A lysine on an exposed loop stood out at this site, within reach of both chains of an antibody Fv. It belonged to our target, a KH domain of the human RNA-binding protein Nova-1. Every structure and outcome here came from a model's prediction, and none from an experiment.

The target sequence was: KDVVEIAVPENLVGAILGKGGKTLVEYQELTGARIQISKKGEFVPGTRNRKVTITGTPAATQAAQYLI

The starting Fv was: VH: EVQLVESGGGLVQPGGSLRLSCAASGFYLIVFDMNWVRQAPGKGLEWVGEIDKEWSGGTTHYAESVKGRFTISRDDSKNSLYLQMNSLKTEDTAVYYCARLKDDDTKDDDPENPYAPWGQGTTVTVSS VL: DIVMTQTPLSLSVTPGQPASISCKSSQSLQRSEDYNDFNWVLQKPGQSPQRLIYEASKRDSGVPDRFSGSGSGTDFTLKISRVEAEDVGVYYCMQYYSPVTFGQGTKLEIK

The predicted pose of the binder on its target:
Amino acid sequence: KDVVEIAVPENLVGAILGKGGKTLVEYQELTGARIQISKKGEFVPGTRNRKVTITGTPAATQAAQYLI
Amino acid sequence: EVQLVESGGGLVQPGGSLRLSCAASGFYLIVFDMNWVRQAPGKGLEWVGEIDKEWSGGTTHYAESVKGRFTISRDDSKNSLYLQMNSLKTEDTAVYYCARLKDDDTKDDDPENPYAPWGQGTTVTVSS
Amino acid sequence: DIVMTQTPLSLSVTPGQPASISCKSSQSLQRSEDYNDFNWVLQKPGQSPQRLIYEASKRDSGVPDRFSGSGSGTDFTLKISRVEAEDVGVYYCMQYYSPVTFGQGTKLEIK
Repeated sequence: KDVVEIAVPENLVGAILGKGGKTLVEYQELTGARIQISKKGEFVPGTRNRKVTITGTPAATQAAQYLI
Repeated sequence: EVQLVESGGGLVQPGGSLRLSCAASGFYLIVFDMNWVRQAPGKGLEWVGEIDKEWSGGTTHYAESVKGRFTISRDDSKNSLYLQMNSLKTEDTAVYYCARLKDDDTKDDDPENPYAPWGQGTTVTVSS
Repeated sequence: DIVMTQTPLSLSVTPGQPASISCKSSQSLQRSEDYNDFNWVLQKPGQSPQRLIYEASKRDSGVPDRFSGSGSGTDFTLKISRVEAEDVGVYYCMQYYSPVTFGQGTKLEIK
């Protein structure tokens, strides 16, 4: 299992989730990865980026990173 | 359309058990922290507990008044949230709501799709 | 638990007049520089509660601009610039910095 952490601008989080969380669920289904996003208001220190944690096989995490 | 619908309320004797259900539509509940909130007749709102959006089955948290007696769970395949209530007391008499209380990251600009939906509630009456 | 104290608990307001509700928390609700884990919730007669203001000051979709929220840390205020008949109900403050707690509610009535 692989764990990948990336930082995304706060204003992109809504697009990653999509309406009702649909886009996030579709990304997880398509890749087999699990995608977690930090709590609203919690940023990578020194930035206004949200932490996104991707868990899965190396192939799954790589695919999920690409989609995002 | 975003909707939460509670069911399973009813009349039960003290010491009894009851299981409430909450069906979600218009959004995937596994993406959000989900909560149960209750309101005793003529009283204010009281938080009952939550289940996190955590991917490993979700961490649960409970109000002290229900800890050890109530259990929150969800079924991702049915997009449904549950509240198992055991050892019921007359003090548990209330309308029970499921609700999305905190996460509003989704970009829904439609006024008819509120970011923090509440269900209509289901009534639980615990009396002899 | 974080205690949420609302004042007043009851308001009777002439239509068209302003209203103000205060909520104080027993500890700071500020999670980060711009974020307070604080919402205002309205329950109209016979209805389920609905979120009105999130993050202390942001109006939910469809909420009229006569509603405004302000404050940070421990002191929060909800103001209605001109009360209308549809605004009647019970207003609750709530926090989600720790396990969720609500204020006692403020009942708003039309005089």

With each chain numbered sequentially, that lysine was target K40. Light-chain E55 formed a salt bridge with it, while light-chain Y35 lay against target K40, G41 and F43 and hydrogen-bonded to E10. Heavy-chain D105 touched K40 and paired with target R50. Elsewhere, heavy-chain F27, Y28 and F32 gathered around target G20.

The first candidate carried heavy-chain Y28Q/W55Y/D104Q/K107T, and predicted binding was weaker. Heavy-chain Q28 kept the backbone hydrogen bond to target G20 but lost V25, and heavy-chain F27 and F32 left G20. Heavy-chain Y55 traded target Q36 for L17, Q104 gained a backbone hydrogen bond to target K40, and T107 reached target G18 and K19. Loosening the aromatic cluster may have outweighed those gains, although no mutation was tested alone.

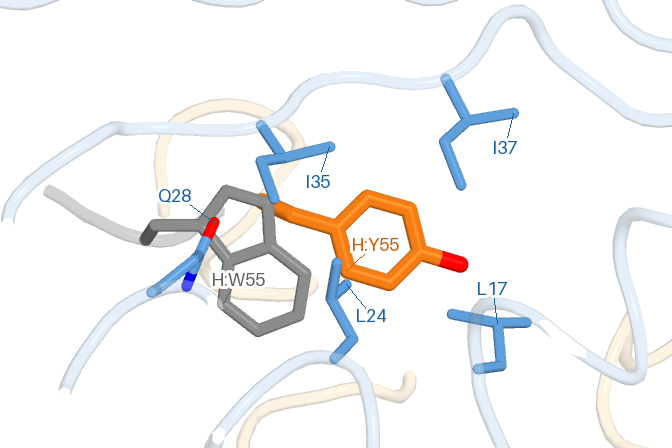
Heavy-chain W55Y near target L17, L24 and Q28, with the old binder overlaid on the new pose, the old side chain gray, the new orange and target residues blue. In every panel, a dashed line is a polar contact in that particular model; some don't hold up in repeat predictions, and the text doesn't count them.

Heavy-chain W55S with light-chain R31K was predicted to be tolerated. The serine gave up tryptophan's contact with target L24 but stayed against Q36, adding a backbone hydrogen bond. The lysine preserved arginine's salt bridge to target E42. The large ring thus seemed dispensable, but a tie left the start as the running best.

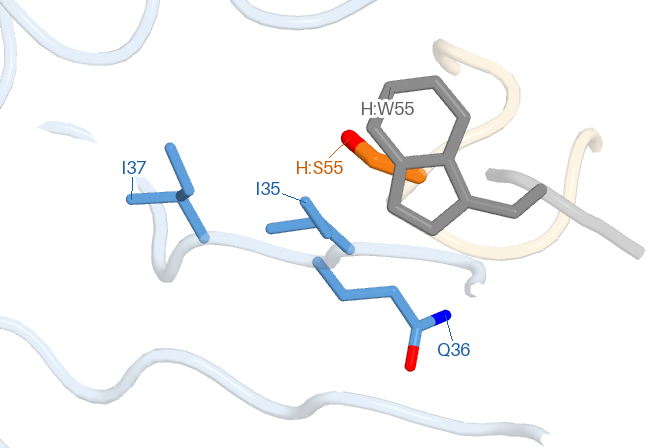
Heavy-chain W55S beside target I35, Q36 and I37, with the old binder overlaid on the new pose.

With heavy-chain E54Q and light-chain R31K/D60A, predicted binding was about the same. Heavy-chain Q54 hydrogen-bonded to target Q28, where glutamate had lacked a steady partner. Light-chain K31 touched target G41 but lost the bridge to E42, and light-chain position 60 stayed out of contact. Gains and losses perhaps cancelled, and nothing was kept.

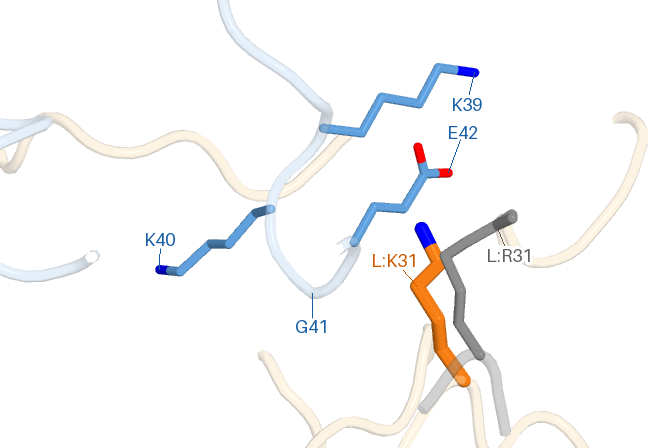
Light-chain R31K beside target K39, K40, G41 and E42.

Next came heavy-chain V31I/D104E/K107L with light-chain Y96S, for which predicted binding was slightly weaker. On the heavy chain, I31 still met target G21, E104 still only grazed target K40, and L107 added target G18. Light-chain position 96 had no steady contact either way. The small cost may have been indirect, since heavy-chain F32 left target G20 and heavy-chain D105 left target L17.

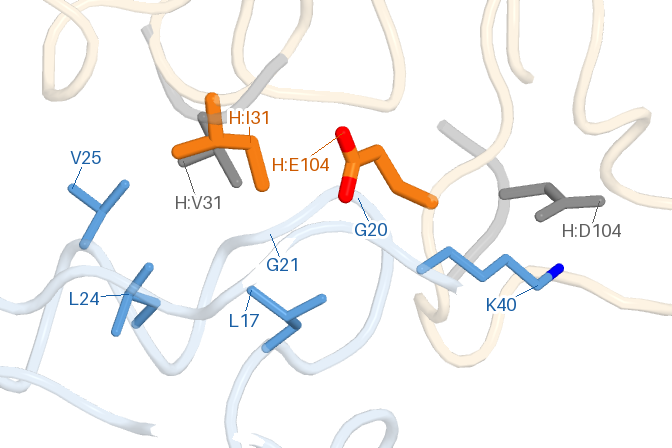
Heavy-chain V31I/D104E with target L17, G21, L24 and K40.

Heavy-chain W55P with light-chain R31K/S32A/D37V left predicted binding essentially unchanged. Proline merely brushed target Q36, while heavy-chain D33 and D52 gained salt bridges to target K39. On the light chain, K31 held target E42, A32 exchanged serine's hydrogen bond to target G41 for contact with F43, and V37 found no partner. Light-chain Y35 lost its bond to target E10, possibly offsetting the new bridges. The start remained the running best.

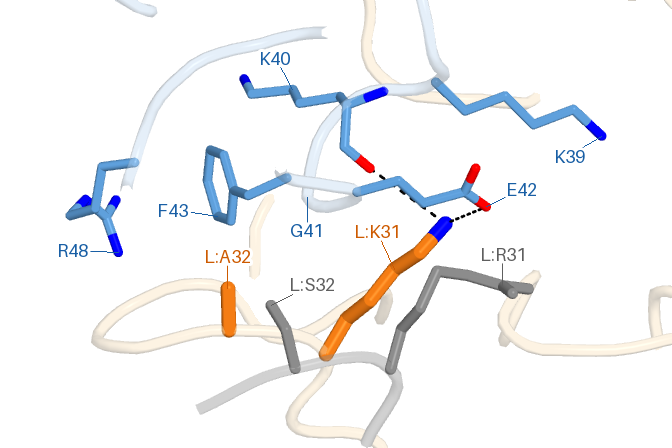
Light-chain R31K/S32A near target K40, G41, E42 and F43.

The combination of heavy-chain D104N/T106I and light-chain Y35S was predicted to be damaging. Both heavy-chain replacements made much the same contacts as before. Light-chain S35, however, hardly reached target G41, whereas tyrosine had also covered E10, K40 and F43. The likeliest explanation was that serine kept a hydroxyl but lacked the ring that provided reach and surface.

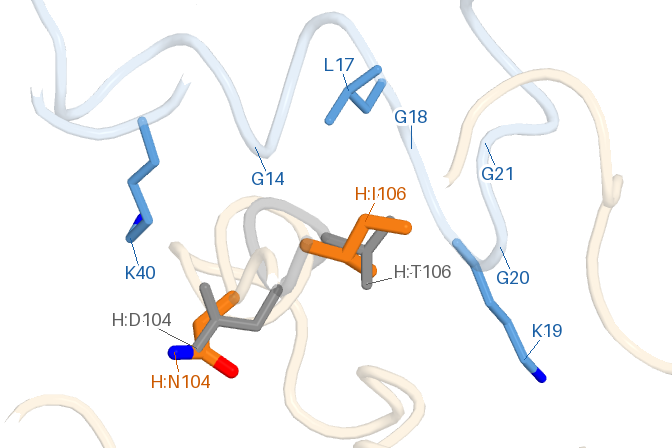
Heavy-chain D104N/T106I with target L17, G20 and K40.

Heavy-chain E54Q/W55S made no appreciable difference to predicted binding. Glutamine again hydrogen-bonded to target Q28, and serine again made a backbone hydrogen bond to target Q36 while giving up L24. Polar contacts apparently just compensated for the lost hydrophobic one, and the pair was set aside.

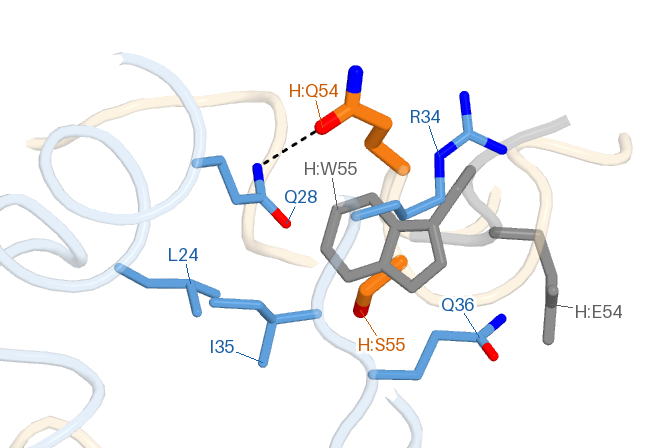
Heavy-chain E54Q/W55S near target L24, Q28, R34 and Q36.

For heavy-chain E54Q/W55S/G57D with light-chain R31K, predicted binding was slightly stronger. Heavy-chain Q54 bonded to target Q28 and added backbone hydrogen bonds with R34 and Q36. Heavy-chain S55 rested on target Q36, and light-chain K31 on target G41. Unlike the glycine, heavy-chain D57 skimmed target R34, whose positive charge might have suited an acid. G57D was the only untried ingredient, but its effect could not be separated from the combination. This became the running best.

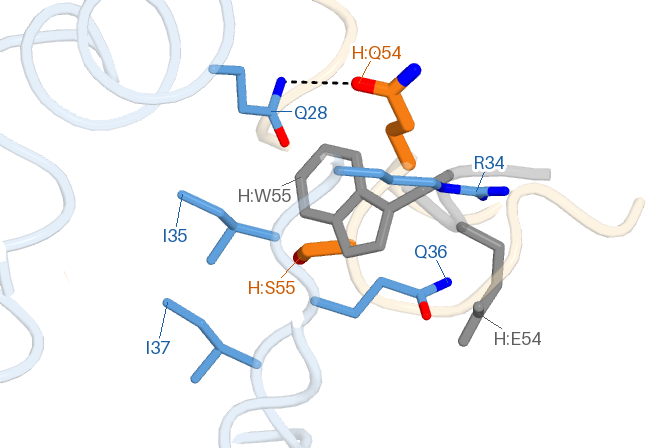
Heavy-chain E54Q/W55S near target Q28, R34 and Q36, with the old binder overlaid on the new pose.

On that background, heavy-chain Y115R with light-chain E33P was predicted to be advantageous. The contacts did not explain why. Neither original residue had steadily touched the target, the proline did not either, and the arginine sat near the like charge of target K40. Proline may have stiffened its loop, but that was conjecture. Both mutations were carried forward.

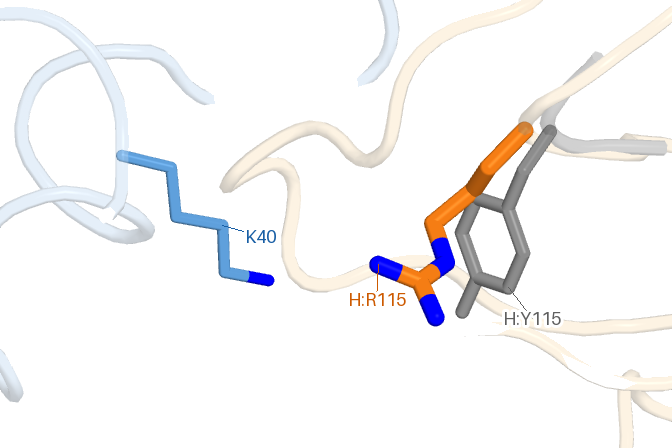
Heavy-chain Y115R and target K40.

Heavy-chain Q54W with light-chain Y35N gave weaker predicted binding. Tryptophan settled against target L24 and Q36 but surrendered the hydrogen bond to Q28. Asparagine lost tyrosine's bond to target E10 and its broad contact with the K40 loop. That echoed the serine result at light-chain position 35, though the tryptophan could have shared the blame.

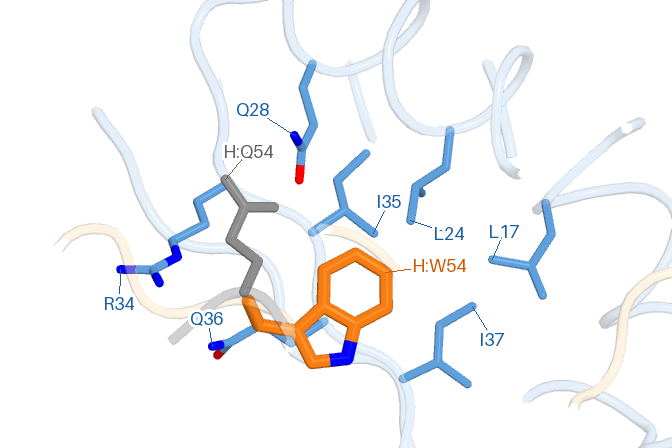
Heavy-chain Q54W among target L24, Q28, R34 and Q36.

Heavy-chain Q54E/K102D/D104E/K107R was predicted to be tolerated. E54 swapped the bond to target Q28 for a salt bridge with target R34, D102 removed a positive charge near target K39, and R107 reached target G14 and A15. Heavy-chain E104 paired with target R50, but heavy-chain D105 lost that same bridge. This looked more like an exchange of partners than a gain, and the running best stood.

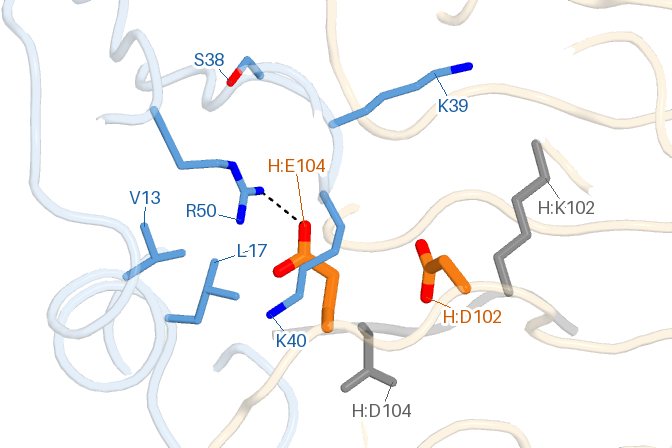
Heavy-chain K102D/D104E near target L17, K39, K40 and R50.

After heavy-chain S56D with light-chain S32A/D60A, predicted binding held level. Heavy-chain D56 lightly approached target R34, Q36 and K39, and light-chain A32 touched target F43 as serine had. Heavy-chain D57 gained a salt bridge to target R34 while light-chain D34 lost its own to target R48, perhaps an even trade. The candidate was not adopted.

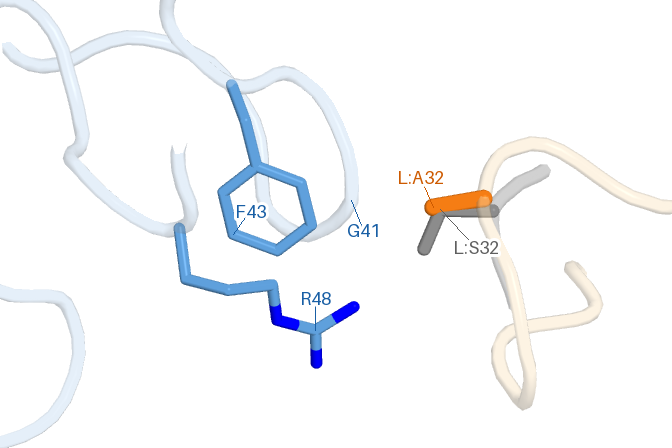
Light-chain S32A beside target G41, F43 and R48.

Heavy-chain K53G/S56D with light-chain D60A made predicted binding stronger. The mutated residues did little directly: glycine lost a glancing contact with target I37, aspartate just reached target R34, and alanine had no steady partner. However, heavy-chain D33 now paired with target K39, F32 added target G21, and R115 no longer sat close to target K40. A more negative heavy-chain loop plausibly suited this basic surface. Comparison with the previous candidate pointed toward K53G, but light-chain position 32 also differed. All three mutations joined the running best.

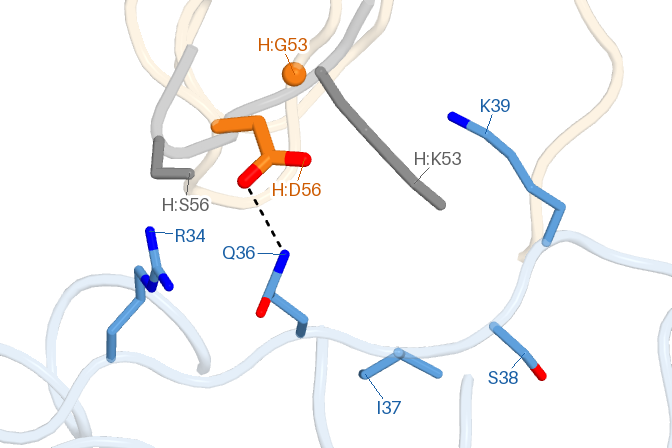
Heavy-chain K53G/S56D near target R34, Q36, I37 and K39.

With heavy-chain Y28L/F32H and light-chain Y35Q, predicted binding was far weaker. Leucine still touched target K22 and V25 but lost the backbone hydrogen bond to G20. Histidine scarcely met target G20, where phenylalanine had covered G20 and G21. Glutamine lost target E10 and F43 and only grazed K40 and G41. Disturbing both aromatic patches at once probably accounted for the size of the drop, and the candidate was discarded.

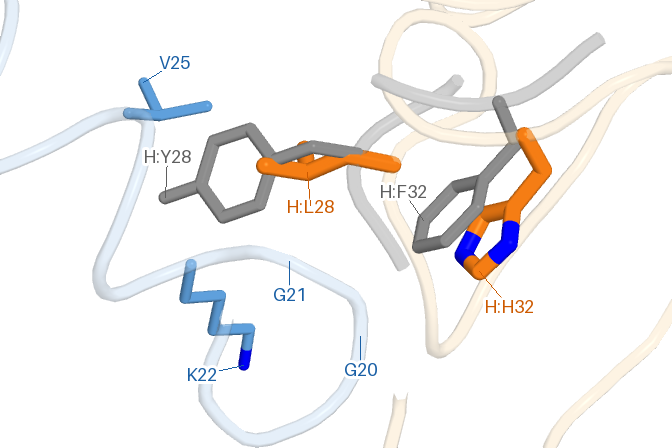
Heavy-chain Y28L/F32H beside target G20, G21, K22 and V25.

The best design overall therefore carried heavy-chain K53G/E54Q/W55S/S56D/G57D/Y115R and light-chain R31K/E33P. Its predicted binding was far stronger than the start's, with moderate confidence in the modelled interface.

Its sequence was: VH: EVQLVESGGGLVQPGGSLRLSCAASGFYLIVFDMNWVRQAPGKGLEWVGEIDGQSDDGTTHYAESVKGRFTISRDDSKNSLYLQMNSLKTEDTAVYYCARLKDDDTKDDDPENPRAPWGQGTTVTVSS VL: DIVMTQTPLSLSVTPGQPASISCKSSQSLQKSPDYNDFNWVLQKPGQSPQRLIYEASKRASGVPDRFSGSGSGTDFTLKISRVEAEDVGVYYCMQYYSPVTFGQGTKLEIK

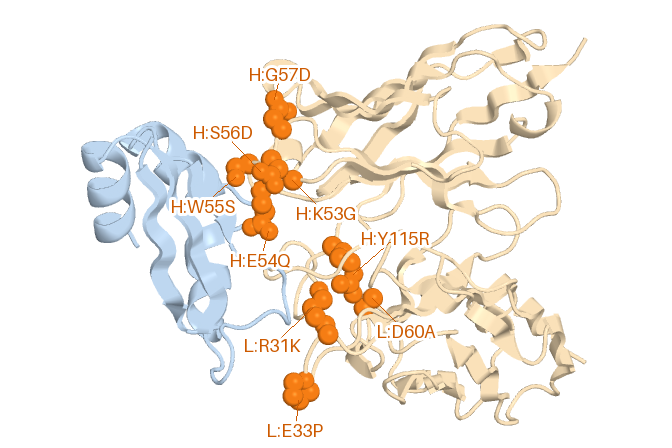
The whole final complex, with the target pale blue, the binder pale orange and side chains that differ from the start as orange spheres.

So what did this target want? The predictions favored aromatic side chains against its glycine-containing loops, where exposed backbone offered a surface for rings: heavy-chain F27, Y28 and F32 around target G20, and light-chain Y35 across target E10, K40, G41 and F43. They favored acids facing its basic residues, with heavy-chain D33 at target K39, heavy-chain D105 at R50, light-chain D34 at R48 and light-chain E55 at K40. Either lysine or arginine at light-chain position 31 could meet target E42.

Opposite target R34 to I37, the predictions leaned toward small, polar or acidic residues at heavy-chain positions 53 to 57, with no need for tryptophan. Heavy-chain R115 and light-chain P33 were favored as a pair, for unclear reasons. The thing to avoid was replacing heavy-chain Y28 or light-chain Y35 with a smaller, nonaromatic residue: every candidate that did so, always alongside other mutations, had weaker predicted binding.